The target is a stress-response A/B barrel domain-containing protein from leotiomyceta.

Target sequence: MAPITHIVLFKYRSTLPWSTLQDHFTSFRGLQSTCLHPSTGAPYILSLRMGQNNSWEPHSKGMTHGFVLEFASQEHLDYYLLEDPVHAAFSAKARPLIEDSVVVDIQDGVLVGAKPEKPGRRAGGKWPGG

Starting nanobody, numbered sequentially along the chain: QVQLQESGGGLVQAGGSLRLSCAASGSIGDFAVWTWYRQAPGKQREWVATMFPGDVKRYASSVEGRFTLSRDNAKNTVYLQMNSLKPEDTAVYYCNLRTVLGEYWGQGTQVTVSS

The two are predicted to dock like this:
Amino acid sequence: MAPITHIVLFKYRSTLPWSTLQDHFTSFRGLQSTCLHPSTGAPYILSLRMGQNNSWEPHSKGMTHGFVLEFASQEHLDYYLLEDPVHAAFSAKARPLIEDSVVVDIQDGVLVGAKPEKPGRRAGGKWPGG
Amino acid sequence: QVQLQESGGGLVQAGGSLRLSCAASGSIGDFAVWTWYRQAPGKQREWVATMFPGDVKRYASSVEGRFTLSRDNAKNTVYLQMNSLKPEDTAVYYCNLRTVLGEYWGQGTQVTVSS
């Protein structure tokens, strides 16, 4: 099965000090080494690409930066988003820097199909948030 | 550069306890993740326990309930308290530290549990 590609576009507030953004980008890059899967204790983000939006086209909708992550499965992406304590700490610190965002999740070659649902209760009702 | 120093290994009878320490020299930053792994002779390295930011702790099922992570931020040190030790726990225990800048390994400390 093809990996899940997690695509994130952020609009950062225009008034941020460059040093604040540099620290944030360093921490974002560091997720690839510090986010560990609970079953293995090992890194599970397959790849991470990031950069400033350099498009000259008038279609950016104000997004200043792009981030592309690869995960081996929907289960790994769900864990990253909902359970990973490194991602949680990172997101909390990042949130005040971000004015707007777009998130798109794809699998290469899957152009039609049912949309994954937000994970709900697991066996025994142990899913966080519920 | 970060250097890790493990200590606290040794020989102990089954049912006994040991406390492993892993101290980091240098700056480790805000998102440091500490992991203990172990490797018995002829086996693959096995995850044991991880200390995440915010004192979130995770354990392999084989050690949960018997091993406990803690840390001393002033000493930049993580501890693994190992209770109710079994001969199956015999291994070289490695401390691993992952930071936003890199991954670092200790040299390992031998734990031997005799029956």

Every structure and every change in binding described here is a computed prediction, and none has been measured in an experiment.

## Mutant 1: F31D/V33E

We begin with F31D/V33E in the binder's CDR1, and predicted affinity decreases sharply. In the starting design, F31 lies against the target's S27, A89 and F90, while V33 rests on its T34 and L36. With the two acids in place, the model cannot settle on a binding pose. Carboxylates are costly to pull out of water, so they probably suit these largely nonpolar surroundings poorly, though we cannot say which swap matters more. We keep the starting design.

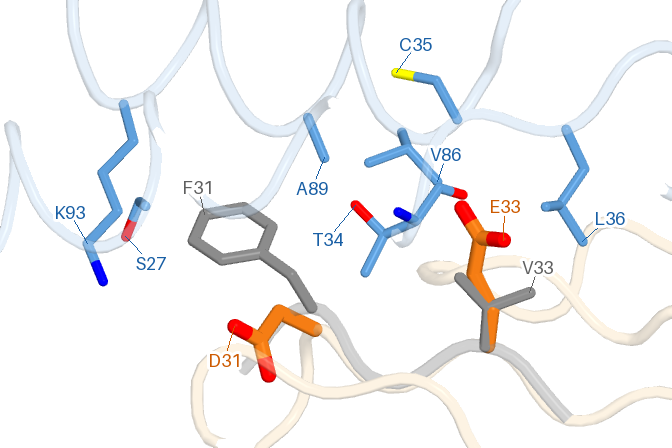
F31D/V33E laid onto the earlier pose near target S27, T34, L36 and A89, with old side chains gray, new ones orange and target residues blue. The close-ups each come from a single predicted structure, whose polar contacts are dashed; a bond that most other predictions lack is treated as absent in the text.

## Mutant 2: F31Y

With F31Y, predicted affinity is essentially unchanged. The tyrosine meets the same target residues as the phenylalanine: S27, A89 and F90. The ring seems to do the work here, and the added hydroxyl finds no evident partner. F31 stays.

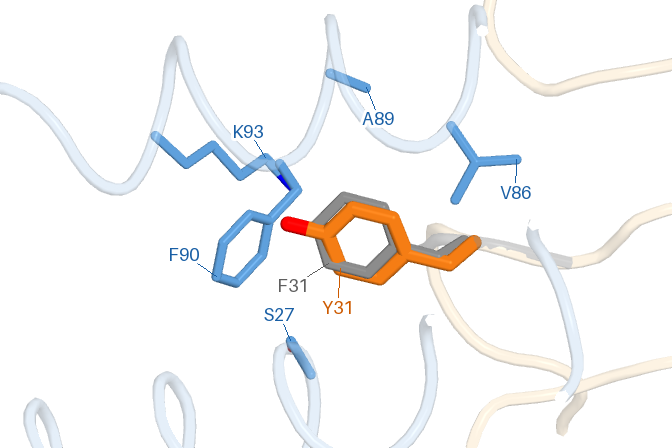
F31Y beside target S27, A89, F90 and K93.

## Mutant 3: V100S

Next is V100S in CDR3, and predicted affinity increases. The valine touches T26, S27 and G30 on a target helix, whereas the serine reaches only T26. A backbone hydrogen bond from the binder's T99 to the target's S33 also disappears, so the contacts do not explain the gain. Perhaps a small polar residue lets the loop sit more comfortably against the helix. This mutant becomes the best design so far.

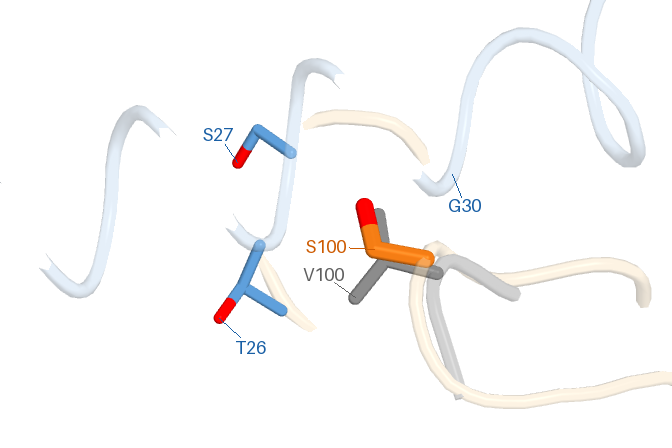
V100S next to target T26, S27 and G30.

## Mutant 4: P53L/L101N

The pair P53L/L101N brings a large decrease in predicted affinity. Before the swaps, P53 in CDR2 sits against the target's V86, and L101 in CDR3 just grazes its T26. Afterwards, there is no reliable pose to inspect. Losing proline may loosen CDR2, and asparagine takes away a nonpolar side chain, but either could be responsible. Neither is carried forward.

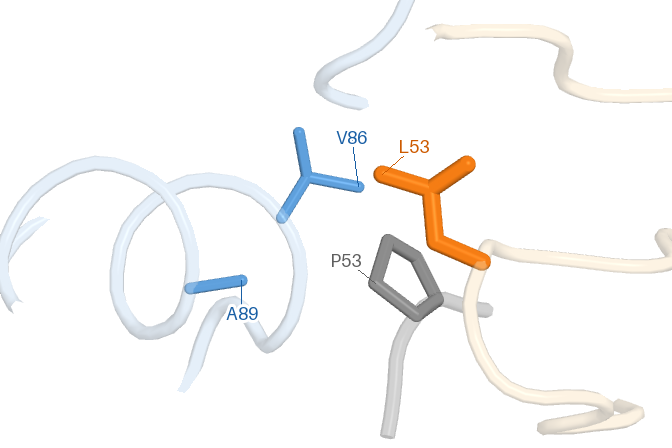
P53L near target V86 and A89.

## Mutant 5: T35Y

Predicted affinity also decreases steeply with T35Y, at the end of CDR1. The threonine makes only glancing contact with the target's L36, and the tyrosine mutant has no dependable placement on the target. A light contact need not mean spare room: the ring may crowd the interface or the binder's own neighbouring side chains. We keep T35.

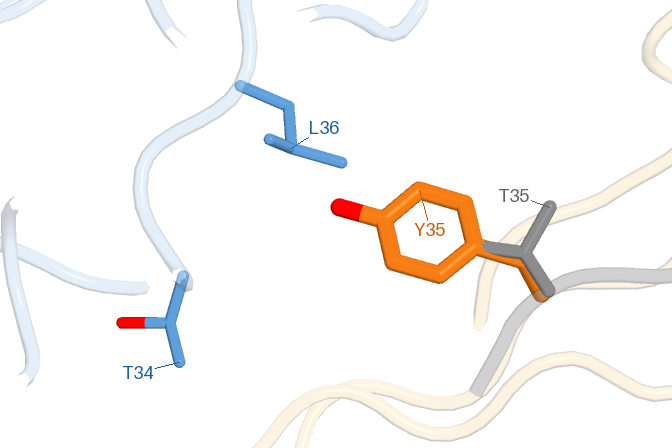
T35Y close to target T34 and L36.

## Mutant 6: F52W

What about F52W, in CDR2? Predicted affinity decreases by a wide margin. In the best design so far, F52 leans on the target's P85 and V86, but with tryptophan the predicted complex becomes uncertain. Both side chains are aromatic, which suggests that the problem is the size or shape of the double ring. The swap is dropped.

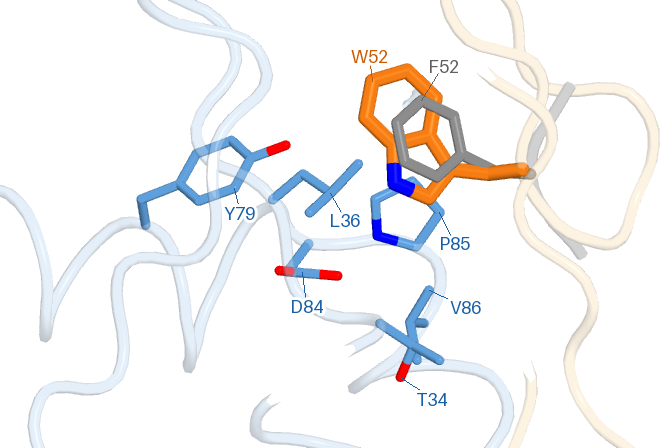
F52W among target L36, Y79, P85 and V86.

## Mutant 7: V33M

For V33M, we get a large decrease in predicted affinity. Valine fits against the target's T34 and L36, while methionine leaves the model unsure where the binder belongs. Being hydrophobic is apparently not enough at this position. Methionine, like the glutamate tried earlier, is longer than valine and lacks its compact branched shape. V33 stays.

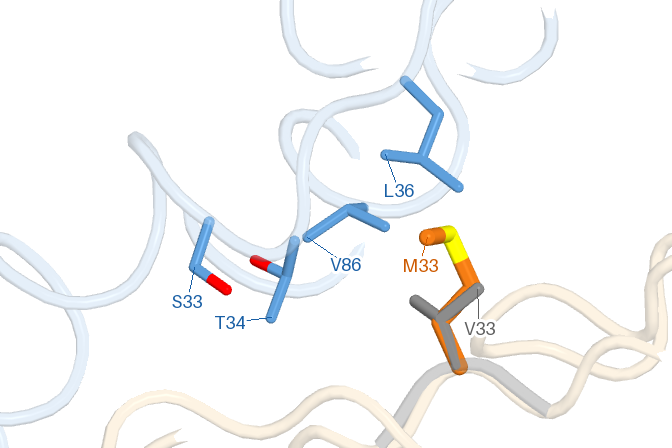
V33M laid onto the earlier pose, with target S33, T34, L36 and V86.

## Mutant 8: R98S

Back in CDR3, R98S strongly decreases predicted affinity. At this stage the arginine lies along L36 and P43 in a target loop, and the serine mutant yields no trustworthy pose. Arginine offers a long stretch of carbon for packing as well as a charge, and serine is probably too short to stand in for it. We retain R98.

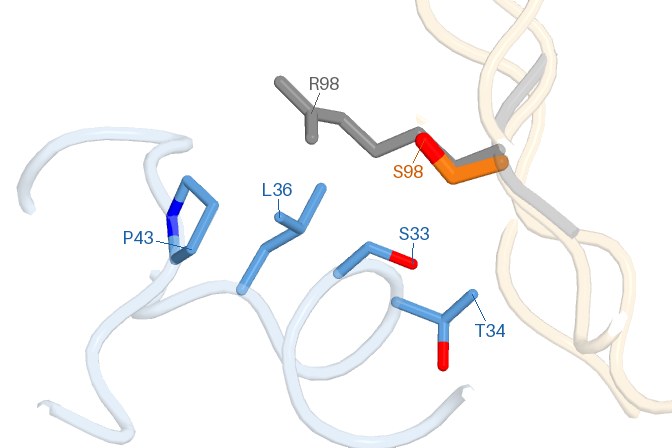
R98S with target S33, T34, L36 and P43.

## Mutant 9: S100L/L101S

Now take S100L/L101S, for which predicted affinity decreases greatly. Serine at 100 touches only the target's T26, and leucine extends to S27 and G30 again, as the original valine did. At 101, the faint contact with T26 gives way to no consistent contact, and the binder's F31 also loses touch with the target's K93.

The result fits a preference for a small residue at 100, a larger one at 101, or both, and this mutant cannot separate them. Both swaps are left behind.

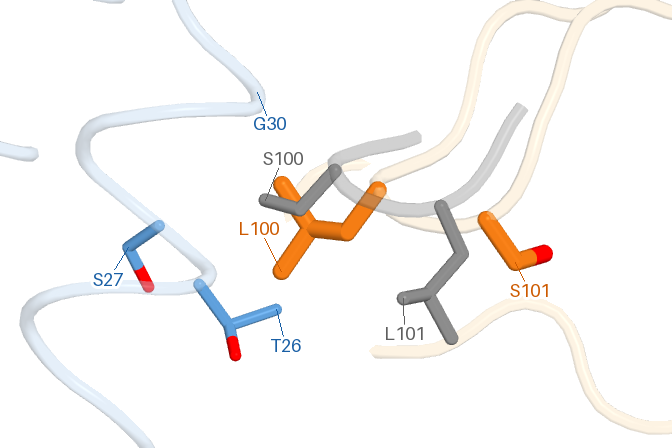
S100L/L101S facing target T26, S27 and G30.

## Mutant 10: F52Q

With F52Q, predicted affinity increases substantially. Glutamine keeps the phenylalanine's contact with the target's P85 and gives up V86. Elsewhere in CDR2, the binder's R58 now reaches the target's P38.

Set this beside the tryptophan mutant, and a reasonable inference is that the site has little room for rings. A slimmer, flexible, polar side chain may let CDR2 settle onto the target. This is now the best design so far, carrying V100S/F52Q.

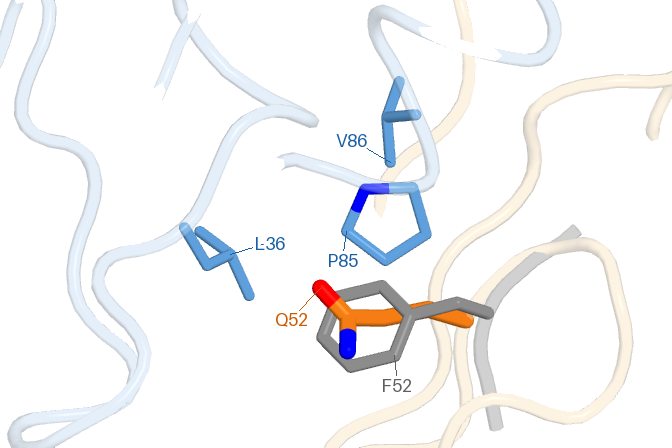
F52Q alongside target L36, P85 and V86.

## Mutant 11: R58N/L101Y

Adding R58N/L101Y increases predicted affinity further. Asparagine at 58 touches the target's P38, as arginine did, and tyrosine at 101 lies against its T26, as leucine did just before the swap. The partners are the same, so they do not reveal the cause. A ring could cover T26 more broadly, and a short neutral side chain could be easier to hold beside P38. We cannot credit either alone, and both go into the best design so far.

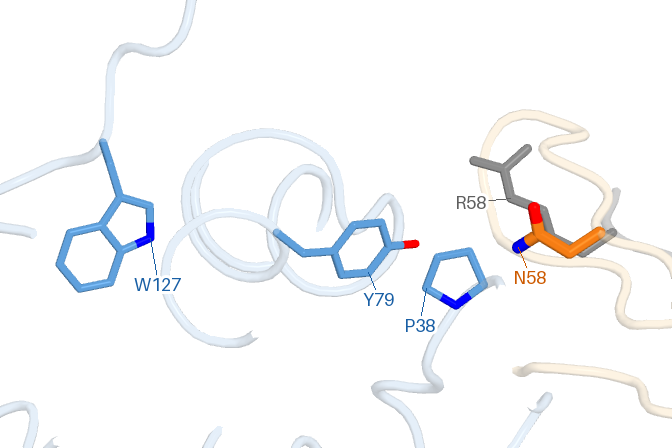
R58N near target P38, Y79 and W127.

## Mutant 12: V33Y

We return to CDR1 for V33Y, and predicted affinity decreases drastically. Valine still sits against the target's T34 and L36, and with tyrosine no convincing complex emerges. Glutamate, methionine and tyrosine differ widely in chemistry, yet all are longer than valine. The simplest reading is a tight space, although glutamate was only tried with another swap. We hold on to V33.

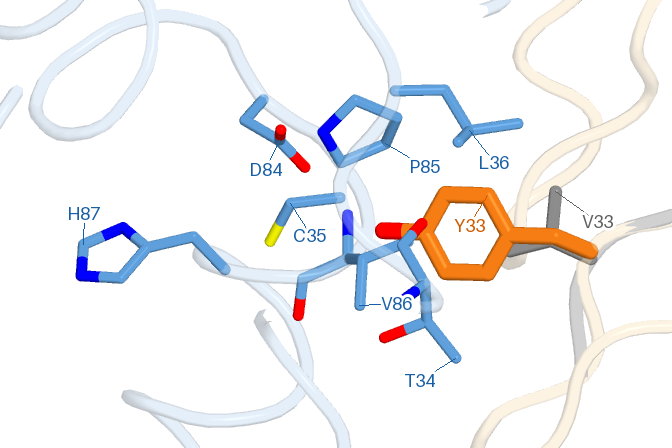
V33Y laid onto the earlier pose, among target T34, L36, P85 and V86.

## Mutant 13: Y101H

Predicted affinity decreases with Y101H. The tyrosine rests on the target's T26, but the histidine has no lasting contact with the target, and the binder adopts a different pose. A smaller, more polar ring may be less able to hold this part of CDR3 against the helix. Y101 remains.

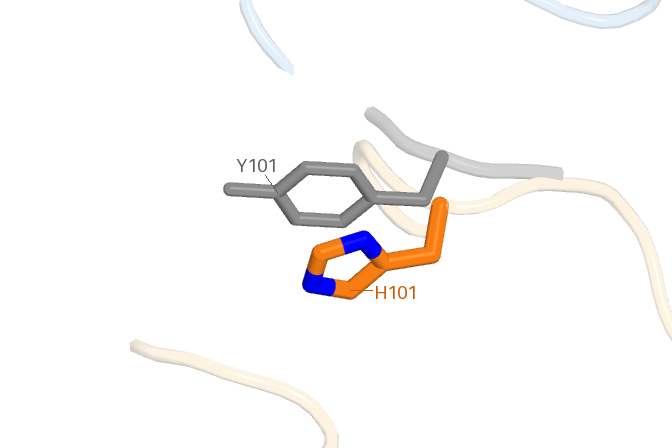
Y101H with the old binder laid onto the new pose, where no target residue is close enough to be drawn.

## Mutant 14: R98S

R98S comes up again, now in the current background, and the decrease in predicted affinity is again large. Here the arginine hydrogen-bonds to the backbone of the target's S33 and lies across its T34 and L36. With serine, the binder's position is once more unresolved. Seeing this in two backgrounds strengthens the case that R98 is an anchor, and we keep it.

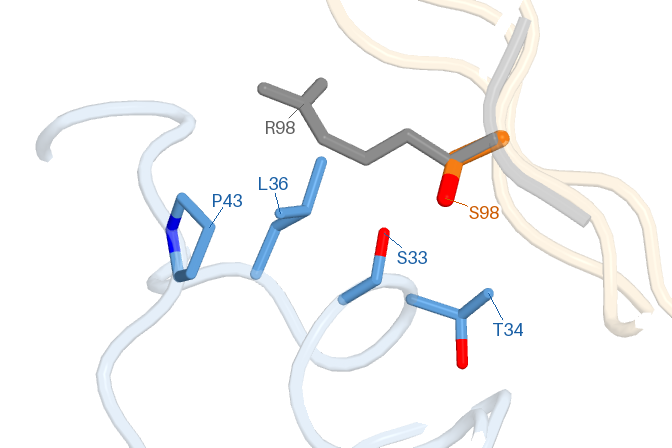
R98S laid onto the earlier pose, beside target S33, T34, L36 and P43.

## Mutant 15: Y101F

Y101F leaves predicted affinity about where it was. Phenylalanine meets the target's T26 just as tyrosine does, so the hydroxyl looks dispensable. Together with the histidine result, this suggests that the useful feature is a broad, mostly nonpolar ring. With nothing gained, we stay with Y101.

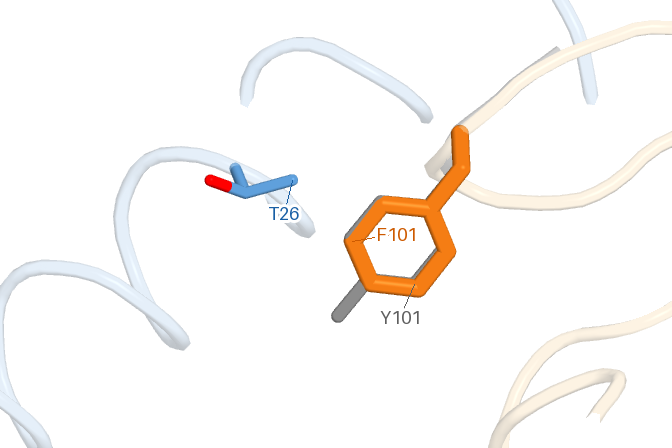
Y101F against target T26.

## Mutant 16: V56F

In CDR2, V56F produces a marked decrease in predicted affinity. Valine touches the target's P85, whereas phenylalanine ends up against its H24, S27 and K93 as the pose shifts. The ring probably does not fit beside P85, and its new contacts appear not to make up for the disturbed interface. V56 is kept.

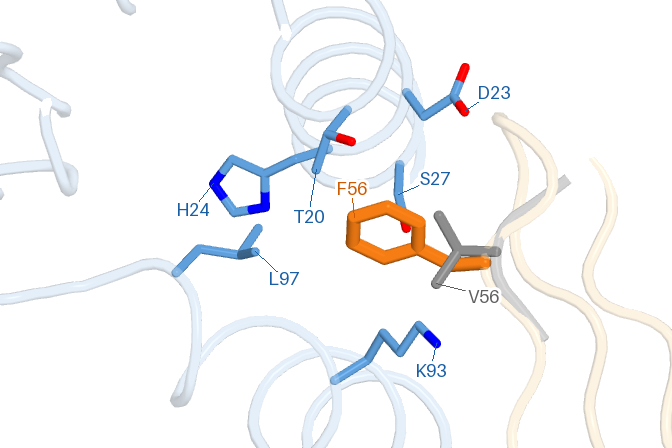
V56F with the old binder laid onto the new pose, near target H24, S27 and K93.

## Mutant 17: T99V

There is no appreciable change in predicted affinity for T99V, in CDR3. Threonine brushes the target's T34, and the similarly shaped valine brushes its S33 and T34, while the binder's Y101 loses contact with the target's T26. The side chain at 99 seems peripheral, with little riding on its hydroxyl. We leave it as threonine.

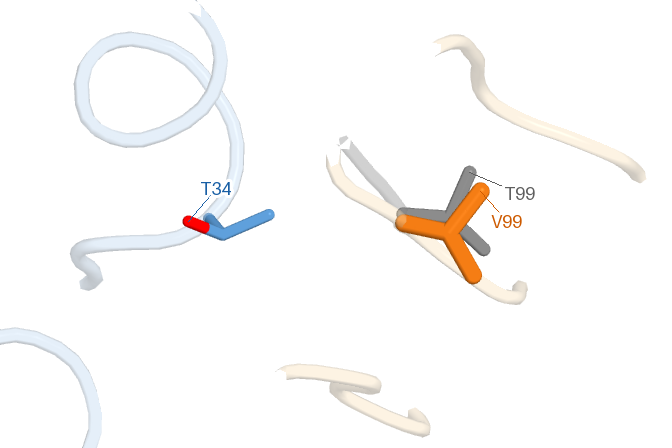
T99V next to target T34.

## Mutant 18: R98N

With R98N, predicted affinity decreases severely. The arginine bonds to the target's S33 backbone and covers its T34 and L36, while the asparagine mutant cannot be placed with any certainty. Asparagine can donate hydrogen bonds, but like serine it is short and uncharged. Arginine's reach probably matters, and its charge may too. R98 stays.

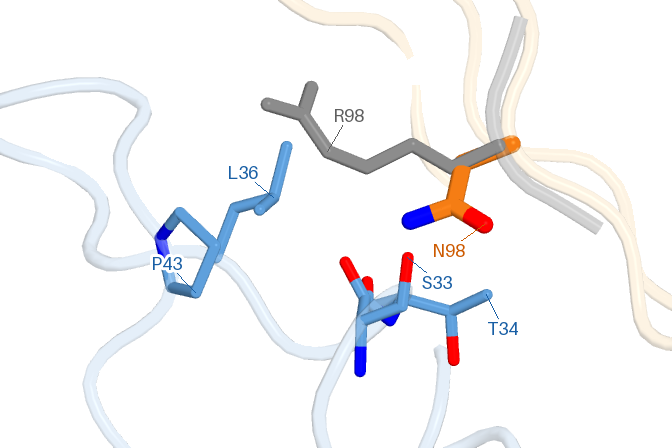
R98N laid onto the earlier pose, with target S33, T34, L36 and P43.

## What this target wants

The best design overall is mutant 11, which carries F52Q/R58N/V100S/L101Y. Its predicted affinity is far higher than that of the starting design, and its interface is modelled with confidence.

Final sequence: QVQLQESGGGLVQAGGSLRLSCAASGSIGDFAVWTWYRQAPGKQREWVATMQPGDVKNYASSVEGRFTLSRDNAKNTVYLQMNSLKPEDTAVYYCNLRTSYGEYWGQGTQVTVSS

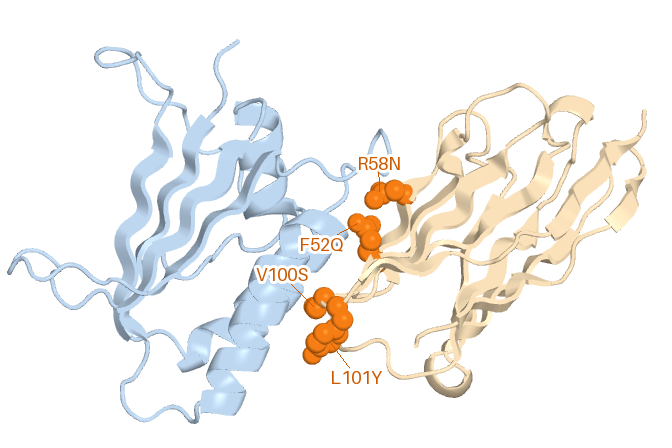
The final complex, with the target pale blue, the binder pale orange and the side chains that differ from the start shown as orange spheres.

At the target's S33, T34 and L36, the predictions favor two binder residues above their alternatives: a compact valine at 33, and a long arginine at 98 that combines packing with a backbone hydrogen bond. Against the target's S27, A89, F90 and K93, they accept either phenylalanine or tyrosine at binder position 31. The binder's D30 forms a salt bridge with the target's K93, and its framework W47 covers the target's S39, T40 and G41, though neither was varied.

Around the target's P85 and V86, the predictions favor modest side chains in CDR2: glutamine at 52 and valine at 56, alongside the original P53. Asparagine at 58 meets the target's P38, but its own contribution was never isolated. Near the target's T26, they favor a small serine at binder position 100, followed by tyrosine or phenylalanine at 101.

The binder swaps to avoid, on these predictions, are added bulk at 33, 35, 52 or 56, a short residue at 98, histidine at 101, and paired acids at 31 and 33. Overall, the predictions favor a close fit over extra contacts: both single swaps that increase predicted affinity put in a smaller side chain that touches less of the target.